Biochemist: The target is a mycobacterial RelE family toxin from a type II toxin-antitoxin system, and the binder is a 93-residue minibinder.

Target sequence: MSDLRLDPAVTKFLDGLDAKRFRQLGRRIHDLGRDCYPADARHLSNHPGYRRIDFGEFRICYRVLDDVVHVRLVGRRNDDAVYRTLDRID

Starting binder sequence: QRRLREIFEELRRQGLSKNAIALIAALVADEEISDEEIAMFLRIAAIAHGRPGVRFRSASELRRAARSDREKYKGRSAEEVAELFRSLLGDDQ

Co-folded model of the target and the binder:
């Protein structure tokens, strides 16, 4: 299993979830550490090295460096703010 | 209660947020959730709060503590248990 790191924005997002969504999203993030190249991952054209997965209503933006899966952002799929935030921290 | 609350108070002192602990408490109280899933969420919570030195209690230890206090949580939903512990750990009263 790859090492897994979560940025502060992801921490804040998880802290705002009810128990059901925390369970669902936390499991998906953990599974990303076990398989960091799932078939449904997409490259981000404006952010080389970054990948995106959509999971229900959520979008997870991450990258893999030196066997570390670094989850940079999580947001809702229909929220354009995710990409503006990624532009700032990339 | 006393035992589970003490475990969570220690995790709180080690740096886990009260919201993360409340969510874990809700999961631990739910008998349908496996010990392996609880261990996974303990790891996620520690990583999420940037506390690599946090010493985890085992999932089986947490589950055993929750079962000894089960009568206090009987009939409560996961969200009710989460709110109970959120109040207990972060209470400014």
């Amino acid at each position: 299993m790859s090492d897994l790191r979560l940025d502060p924005a992801v921490t804040k997002f998880l802290d705002g979830l009810d128990a059901k969504r925390f369970r669902q999203l936390g499991r998906r993030i953990h599974d990303l550490g076990r398989d960091c190249y799932p078939a449904d991952a997409r490259h981000l054209s404006n952010h080389p090295g970054y990948r995106r997965i959509d999971f229900g209503e959520f979008r997870i933006c991450y990258r893999v460096l030196d066997d570390v899966v670094h989850v940079r952002l999580v947001g809702r799929r229909n929220d354009d703010a995710v990409y503006r935030t990624l532009d700032r921290i990339d | 209660q006393r035992r589970l609350r003490e475990i969570f108070e220690e995790l709180r002192r080690q740096g886990l947020s009260k919201n993360a602990i409340a969510l874990i408490a809700a999961l631990v109280a739910d008998e349908e959730i496996s010990d392996e899933e609880i261990a996974m969420f303990l790891r996620i919570a520690a990583i999420a709060h940037g506390r690599p030195g946090v010493r985890f209690r085992s999932a089986s230890e947490l589950r055993r503590a929750a079962r000894s206090d089960r009568e206090k949580y009987k009939g409560r939903s996961a969200e009710e248990v989460a709110e109970l512990f959120r109040s207990l750990l972060g209470d400014d009263q």

Where do they meet?

Structural biologist: The site is mostly helical, running from the target's Thr11 to His30, with a strand contributing Leu4, Arg5 and Leu6. It mixes nonpolar side chains such as Phe22 with charged ones such as Asp15, Arg23 and Arg27. The binder approaches mainly with its second and third helices. All structures and binding effects here come from calculation, not experiment.

Biochemist: What happens with L27F, F41Y and A48Y?

Structural biologist: Predicted affinity is about the same. The binder's Phe27 adds contact with the target's Ala19, Tyr41 trades contact with Gly26 for a hydrogen bond to the Arg23 backbone, and Tyr48 reaches beyond Thr11 to Leu14 and Phe22. The extra contacts bring no net benefit, so the starting design remains the parent sequence.

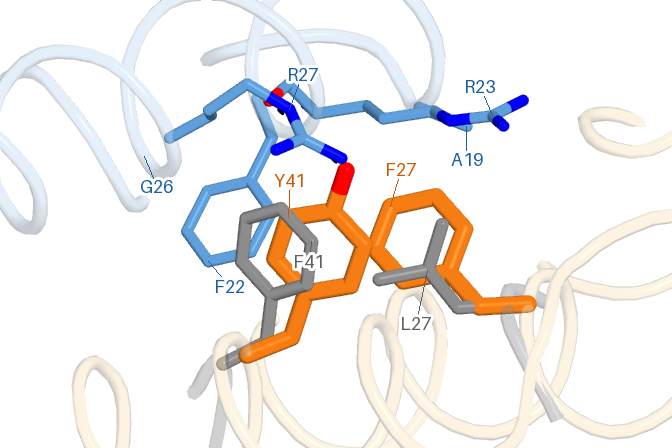
F41Y and L27F near the target's Ala19, Phe22 and Arg23, with old side chains gray, new ones orange and target residues blue. Dashes in these pictures mark polar contacts in a single prediction; the text goes by what most predictions agree on, which may be fewer bonds.

Biochemist: And E37R, I44T and A48L, all in helix 3?

Structural biologist: Predicted affinity decreases, and the mutant cannot be placed reliably on the target. The binder's Glu37 forms salt bridges with the target's Arg23 and Arg27, so an arginine there could be repelled. Changes at Ile44, against the target's His30, and Ala48, against Thr11, may also contribute.

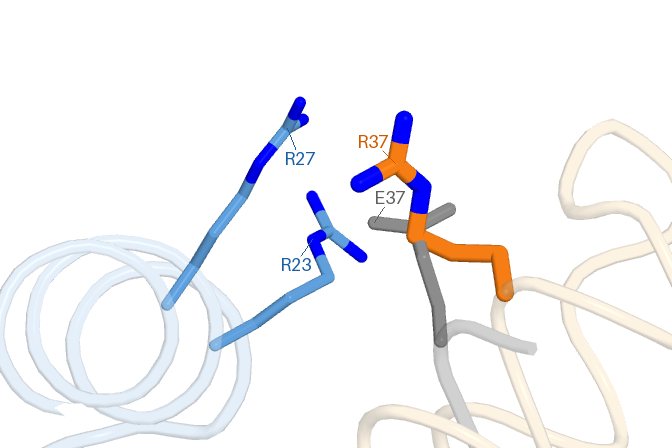
E37R beside the target's Arg23 and Arg27.

Biochemist: What about A20L, in helix 2?

Structural biologist: It gives a large increase in predicted affinity. The binder's Ala20 only grazes the target's Asp15, whereas Leu20 rests against Phe22 and makes a backbone hydrogen bond to Asp15. The longer nonpolar side chain probably fills empty space beside the aromatic ring. This mutant becomes the parent sequence.

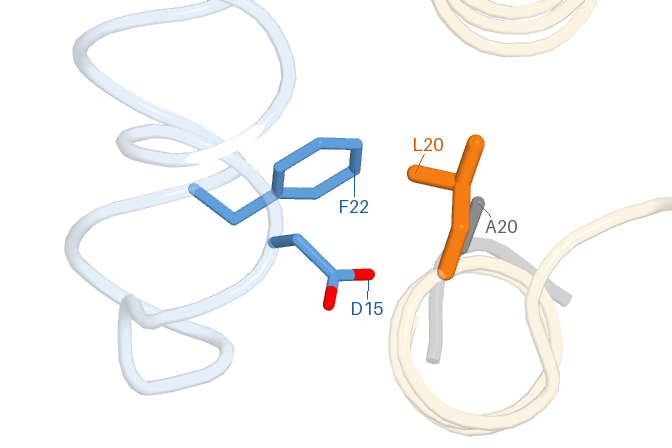
A20L with the target's Asp15 and Phe22.

Biochemist: How does I47E, in helix 3, compare with that?

Structural biologist: Here predicted affinity decreases. The binder's Ile47 lies across the target's Leu4, Arg5 and Leu6, but glutamate keeps only Arg5, and the binder's Ile44 also loses His30. A charged group is probably a poor partner for those leucines, even with an arginine nearby. Ile47 stays.

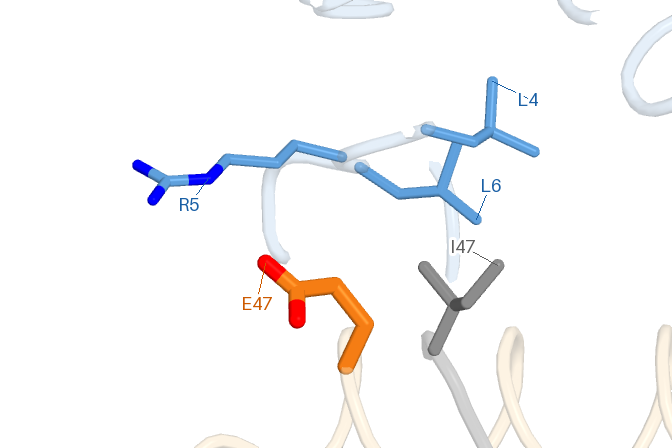
I47E against the target's Leu4, Arg5 and Leu6.

Biochemist: Suppose M40I is paired with F41Y.

Structural biologist: Predicted affinity increases. The binder's Ile40 keeps methionine's contact with the target's His30 but lets go of Arg27. Tyr41 stays against Phe22 and Arg23, exchanges Gly26 for Arg27, and hydrogen-bonds to the Arg23 backbone, which phenylalanine's side chain cannot do. Nearby, the binder's Ile44 gains Gly26 and Ile29. The helix may sit more snugly, though neither mutation can take sole credit. Both enter the parent sequence.

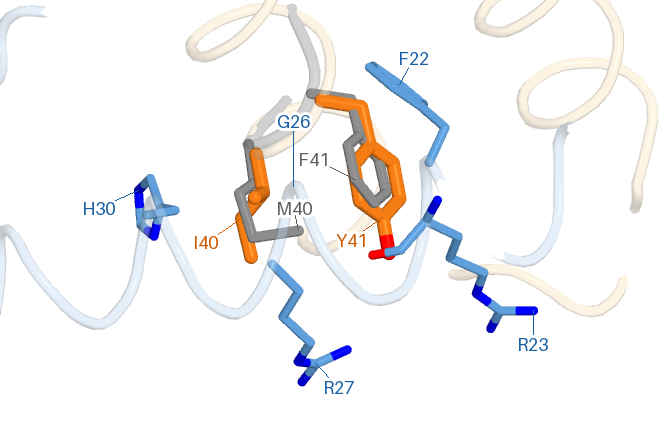
F41Y and M40I among the target's Phe22, Arg23, Gly26, Arg27 and His30.

Biochemist: What do K74E, in a loop, and V81I, in helix 5, do?

Structural biologist: They leave predicted affinity essentially unchanged. Neither position touches the target consistently, before or after. The binder's Tyr41 loses contact with the target's Arg27 at no apparent cost. Neither mutation is kept.

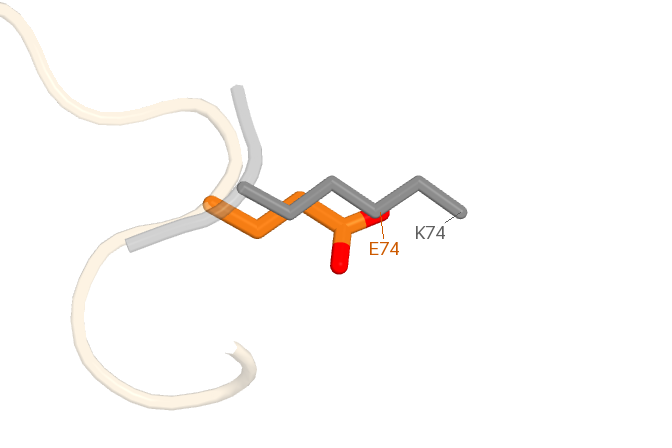
K74E, with no target residue close enough to draw.

Biochemist: And L27H, in helix 2?

Structural biologist: Predicted affinity decreases sharply. The binder's Leu27 touches the target's Phe22 and Arg23. Histidine gains a hydrogen bond to the Ala19 backbone but leaves Phe22, while the binder's Glu37 salt bridge and Tyr41 hydrogen bond to Arg23 both disappear. Since phenylalanine was tolerated here in a combined mutant, polarity seems a likelier problem than ring shape.

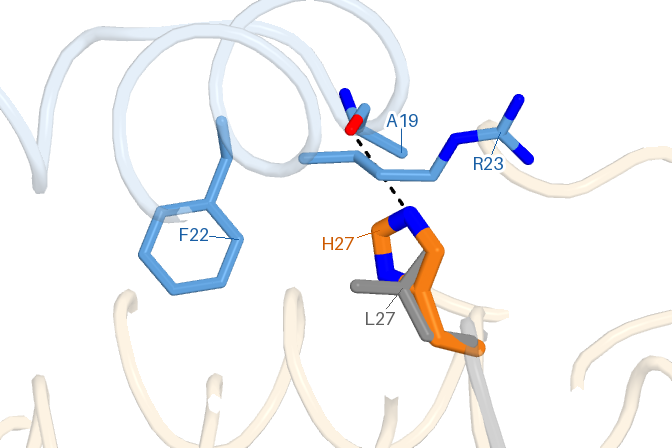
L27H near the target's Ala19, Phe22 and Arg23.

Biochemist: What if I47E comes with R43N?

Structural biologist: The pair decreases predicted affinity. The binder's Glu47 holds only the target's Leu6, and Asn43 loses arginine's faint contacts with Met1 and His30. The binder's Ile44 also leaves Ile29 and His30, and Tyr41 loses its hydrogen bond. This fits the result for I47E alone, though Asn43's share is unknown.

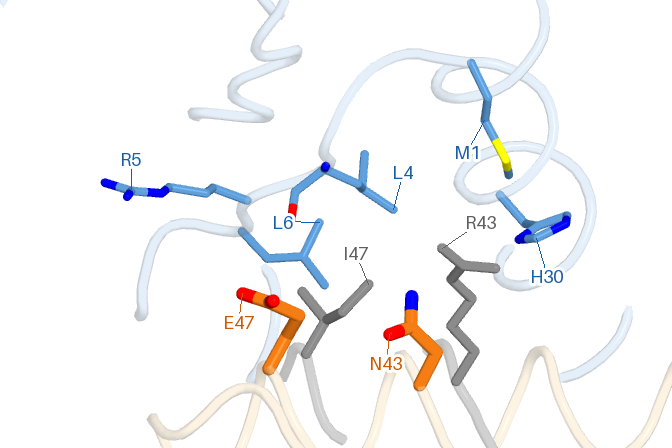
I47E and R43N with the target's Met1, Leu4, Arg5, Leu6 and His30.

Biochemist: How about the loop mutations R55E and G75N?

Structural biologist: There is no real change in predicted affinity. Both positions stay off the interface. Elsewhere, the binder's Leu20 gains contact with the target's Asp15 and Ile44 loses Ile29. The parent sequence stands.

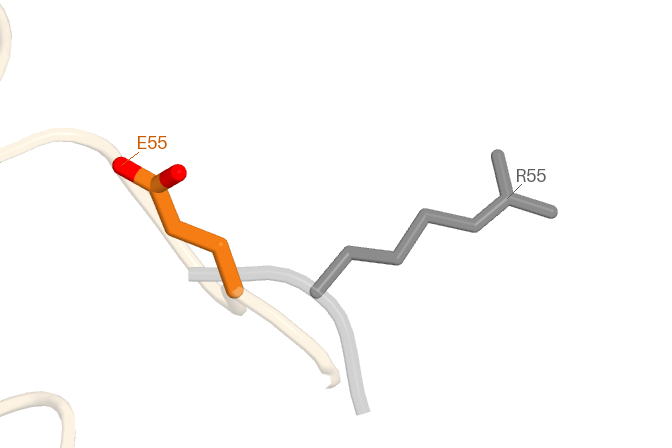
R55E, with the old binder laid onto the new pose and no target residue within drawing range.

Biochemist: What follows from L20N and L23F, both in helix 2?

Structural biologist: A large decrease in predicted affinity. The binder's Asn20 only brushes the target's Asp15 and Phe22, giving up leucine's firm contact with the ring. Phe23 keeps leucine's partners, Asp18, Ala19 and Phe22, but the binder's Leu27 slips off Phe22. Poorer nonpolar cover of that ring is a plausible cause, consistent with A20L, although the bulk of Phe23 could matter too.

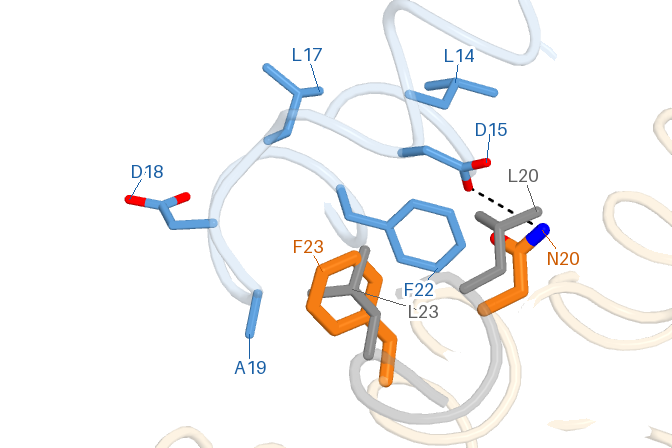
L23F and L20N around the target's Asp15, Asp18, Ala19 and Phe22.

Biochemist: And S17P with R43M?

Structural biologist: Predicted affinity again decreases steeply. The binder's Ser17, in the loop before helix 2, hydrogen-bonds to the target's Asp15. Proline touches Asp15 but cannot donate a hydrogen bond, and it constrains the backbone. Met43 makes only glancing contact with His30. The binder's Asn19 gains a bond to the Asp15 backbone, apparently without compensating. I suspect the proline, but this mutant cannot separate the two mutations.

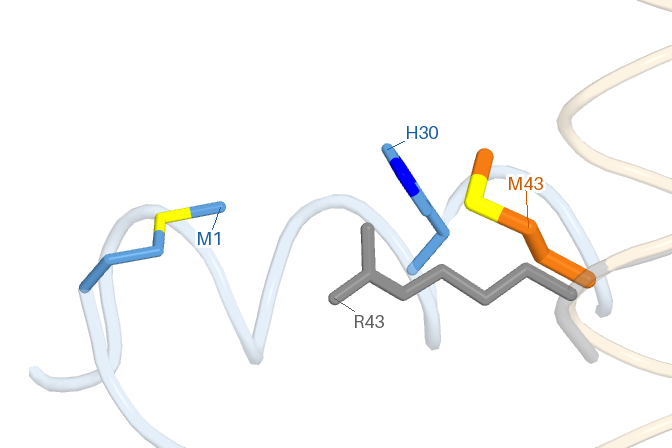
R43M near the target's Met1 and His30.

Biochemist: What about S17N, together with L62I and R70K in helix 4?

Structural biologist: Predicted affinity holds roughly level. The binder's Asn17 preserves the hydrogen bond to the target's Asp15, as an amide can, and the helix 4 positions remain off the interface. The binder's Leu20 gains Leu14 and Asp15, while its Ile33 loses Arg23 and Tyr41 loses Arg27. These mutations are not adopted.

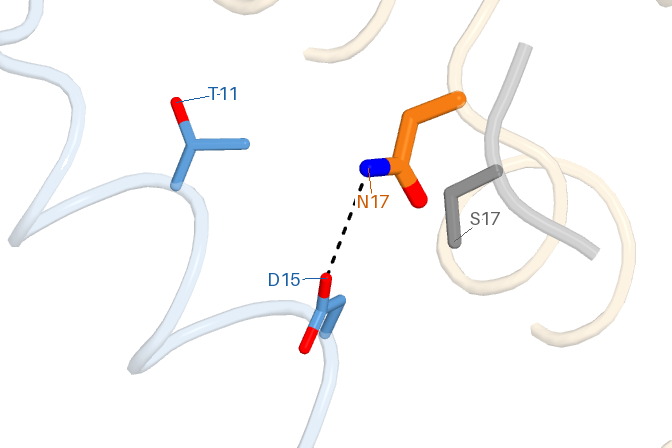
S17N beside the target's Thr11 and Asp15.

Biochemist: Does R55E do anything alone?

Structural biologist: It makes little difference to predicted affinity. Neither arginine nor glutamate at this loop position has a lasting contact with the target, so the charge reversal has no direct partner there. The parent sequence keeps Arg55.

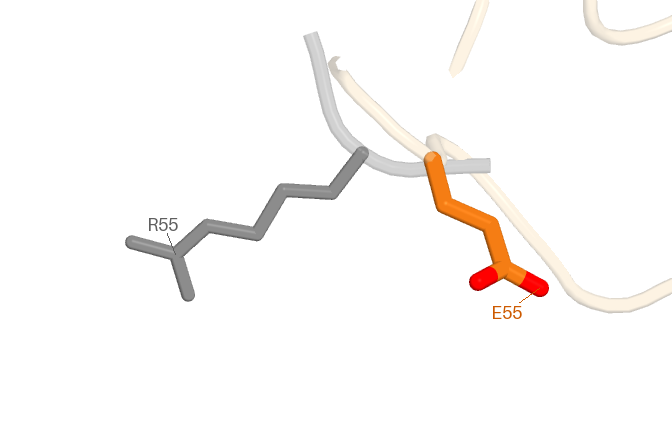
R55E alone, with the old binder superposed on the new pose and no target residue near enough to show.

Biochemist: How do I40Q and R43T fare?

Structural biologist: They decrease predicted affinity. The binder's Gln40 still touches the target's His30, and Thr43 meets it more firmly than arginine does. However, the binder's Ile44 loses Gly26, and Ala48 loses a backbone hydrogen bond to Thr11. Helix 3 may be seated less well, but the local contacts do not explain why.

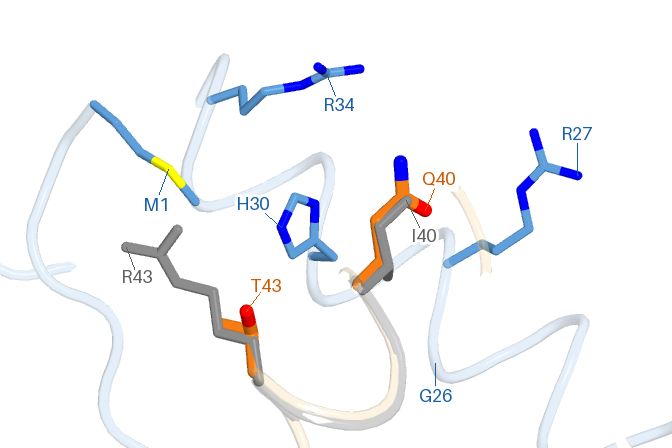
I40Q and R43T near the target's Gly26, Arg27 and His30.

Biochemist: And L23E with I44Y?

Structural biologist: Predicted affinity decreases greatly, and no trustworthy binding arrangement emerges. In the parent sequence, Leu23 lies against the target's Asp18, Ala19 and Phe22, and Ile44 against Gly26, Ile29 and His30. Glutamate would bring negative charge near Asp18, while tyrosine might be too large for the space over Gly26. Either could be responsible.

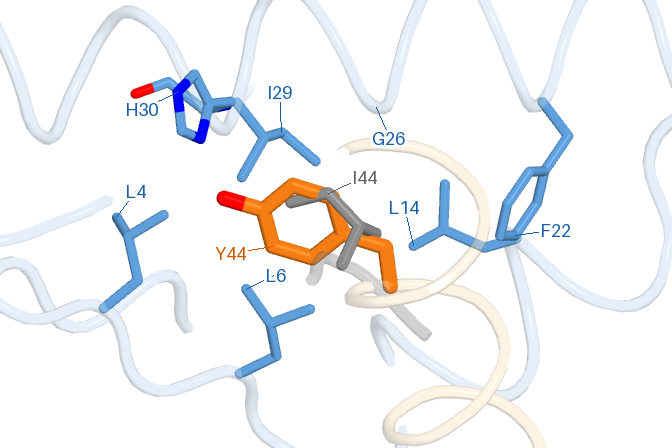
I44Y among the target's Phe22, Gly26, Ile29 and His30.

Biochemist: What about R70K by itself?

Structural biologist: Predicted affinity hardly moves. The mutation conserves a positive charge in helix 4, off the interface. The binder's Glu37 gains contact with the target's Arg27 as Tyr41 loses it. Arg70 stays.

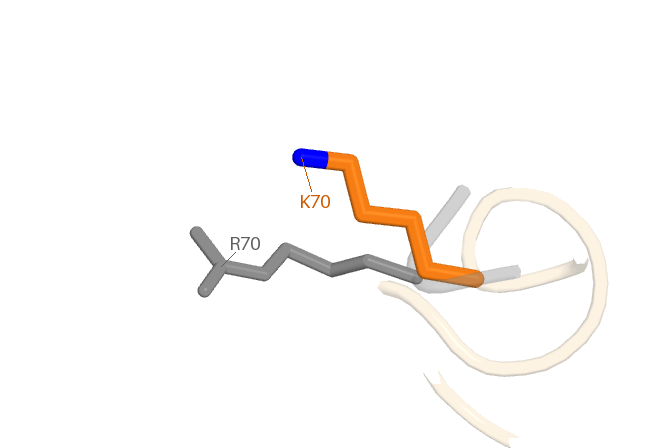
R70K, too far from the target for any of its residues to be drawn.

Biochemist: What happens when S17N, R55E and L62I are combined?

Structural biologist: Predicted affinity increases, and all three are carried forward. The binder's Asn17 keeps the hydrogen bond to the target's Asp15, while Glu55 and Ile62 stay off the interface. The binder's Leu20 gains Leu14 and Asp15, and Leu27 gains Ala19, but its Leu23 loses Asp18, Ile44 loses Gly26, and Tyr41 loses its bond to the Arg23 backbone. The same gains appeared with S17N, L62I and R70K without benefit, so the contacts do not explain the improvement.

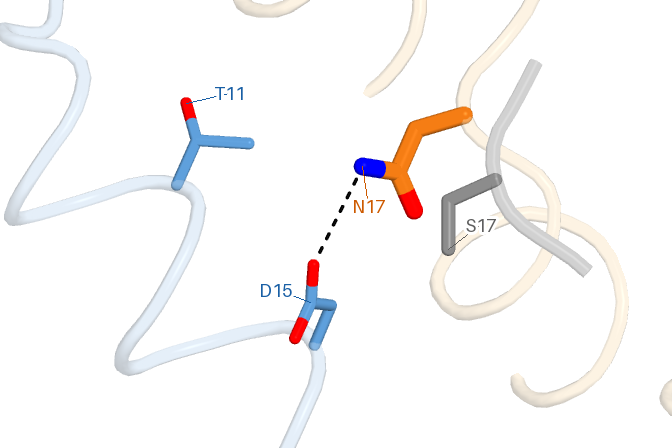
S17N in the combined mutant, with the target's Thr11 and Asp15.

Biochemist: Which design is best overall?

Structural biologist: That last mutant, carrying S17N, A20L, M40I, F41Y, R55E and L62I. Its predicted affinity is far higher than the starting design's, and its interface is modelled with confidence.

Final binder sequence: QRRLREIFEELRRQGLNKNLIALIAALVADEEISDEEIAIYLRIAAIAHGRPGVEFRSASEIRRAARSDREKYKGRSAEEVAELFRSLLGDDQ

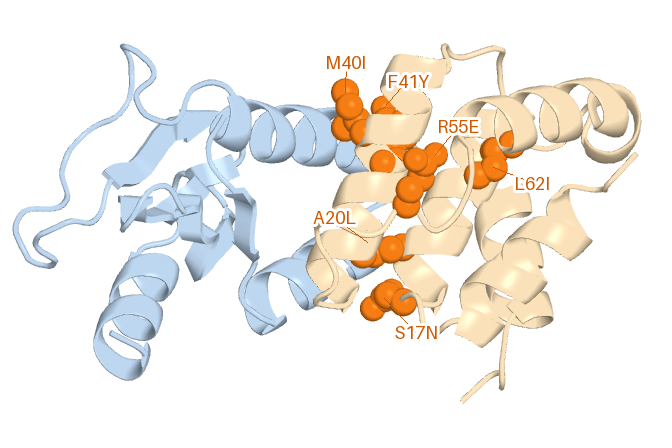
The final complex, with the target pale blue, the binder pale orange and side chains that differ from the start as orange spheres.

Biochemist: So what does this target want from a binder?

Structural biologist: The predictions favor nonpolar cover for the target's Phe22, supplied by the binder's Leu20, Leu23, Ile24, Leu27 and the ring of Tyr41. Leucine at position 20 is the clearest single gain. Along helix 3, they favor Ile40 and Ile44 against the target's His30, and Ile47 across Leu4, Arg5 and Leu6. Around these, the favored design has a hydrogen-bond donor, serine or asparagine, at position 17 for the target's Asp15, and acidic Glu31 and Glu37 for Arg23.

They argue most directly against histidine at binder position 27 and glutamate at 47. Proline at 17, asparagine at 20, glutamate at 23, arginine at 37 and tyrosine at 44 are also suspect, though each appears only alongside other mutations. Extra contacts alone do not guarantee higher predicted affinity, especially when a new hydrogen bond comes at the expense of nonpolar contact with the target's Phe22.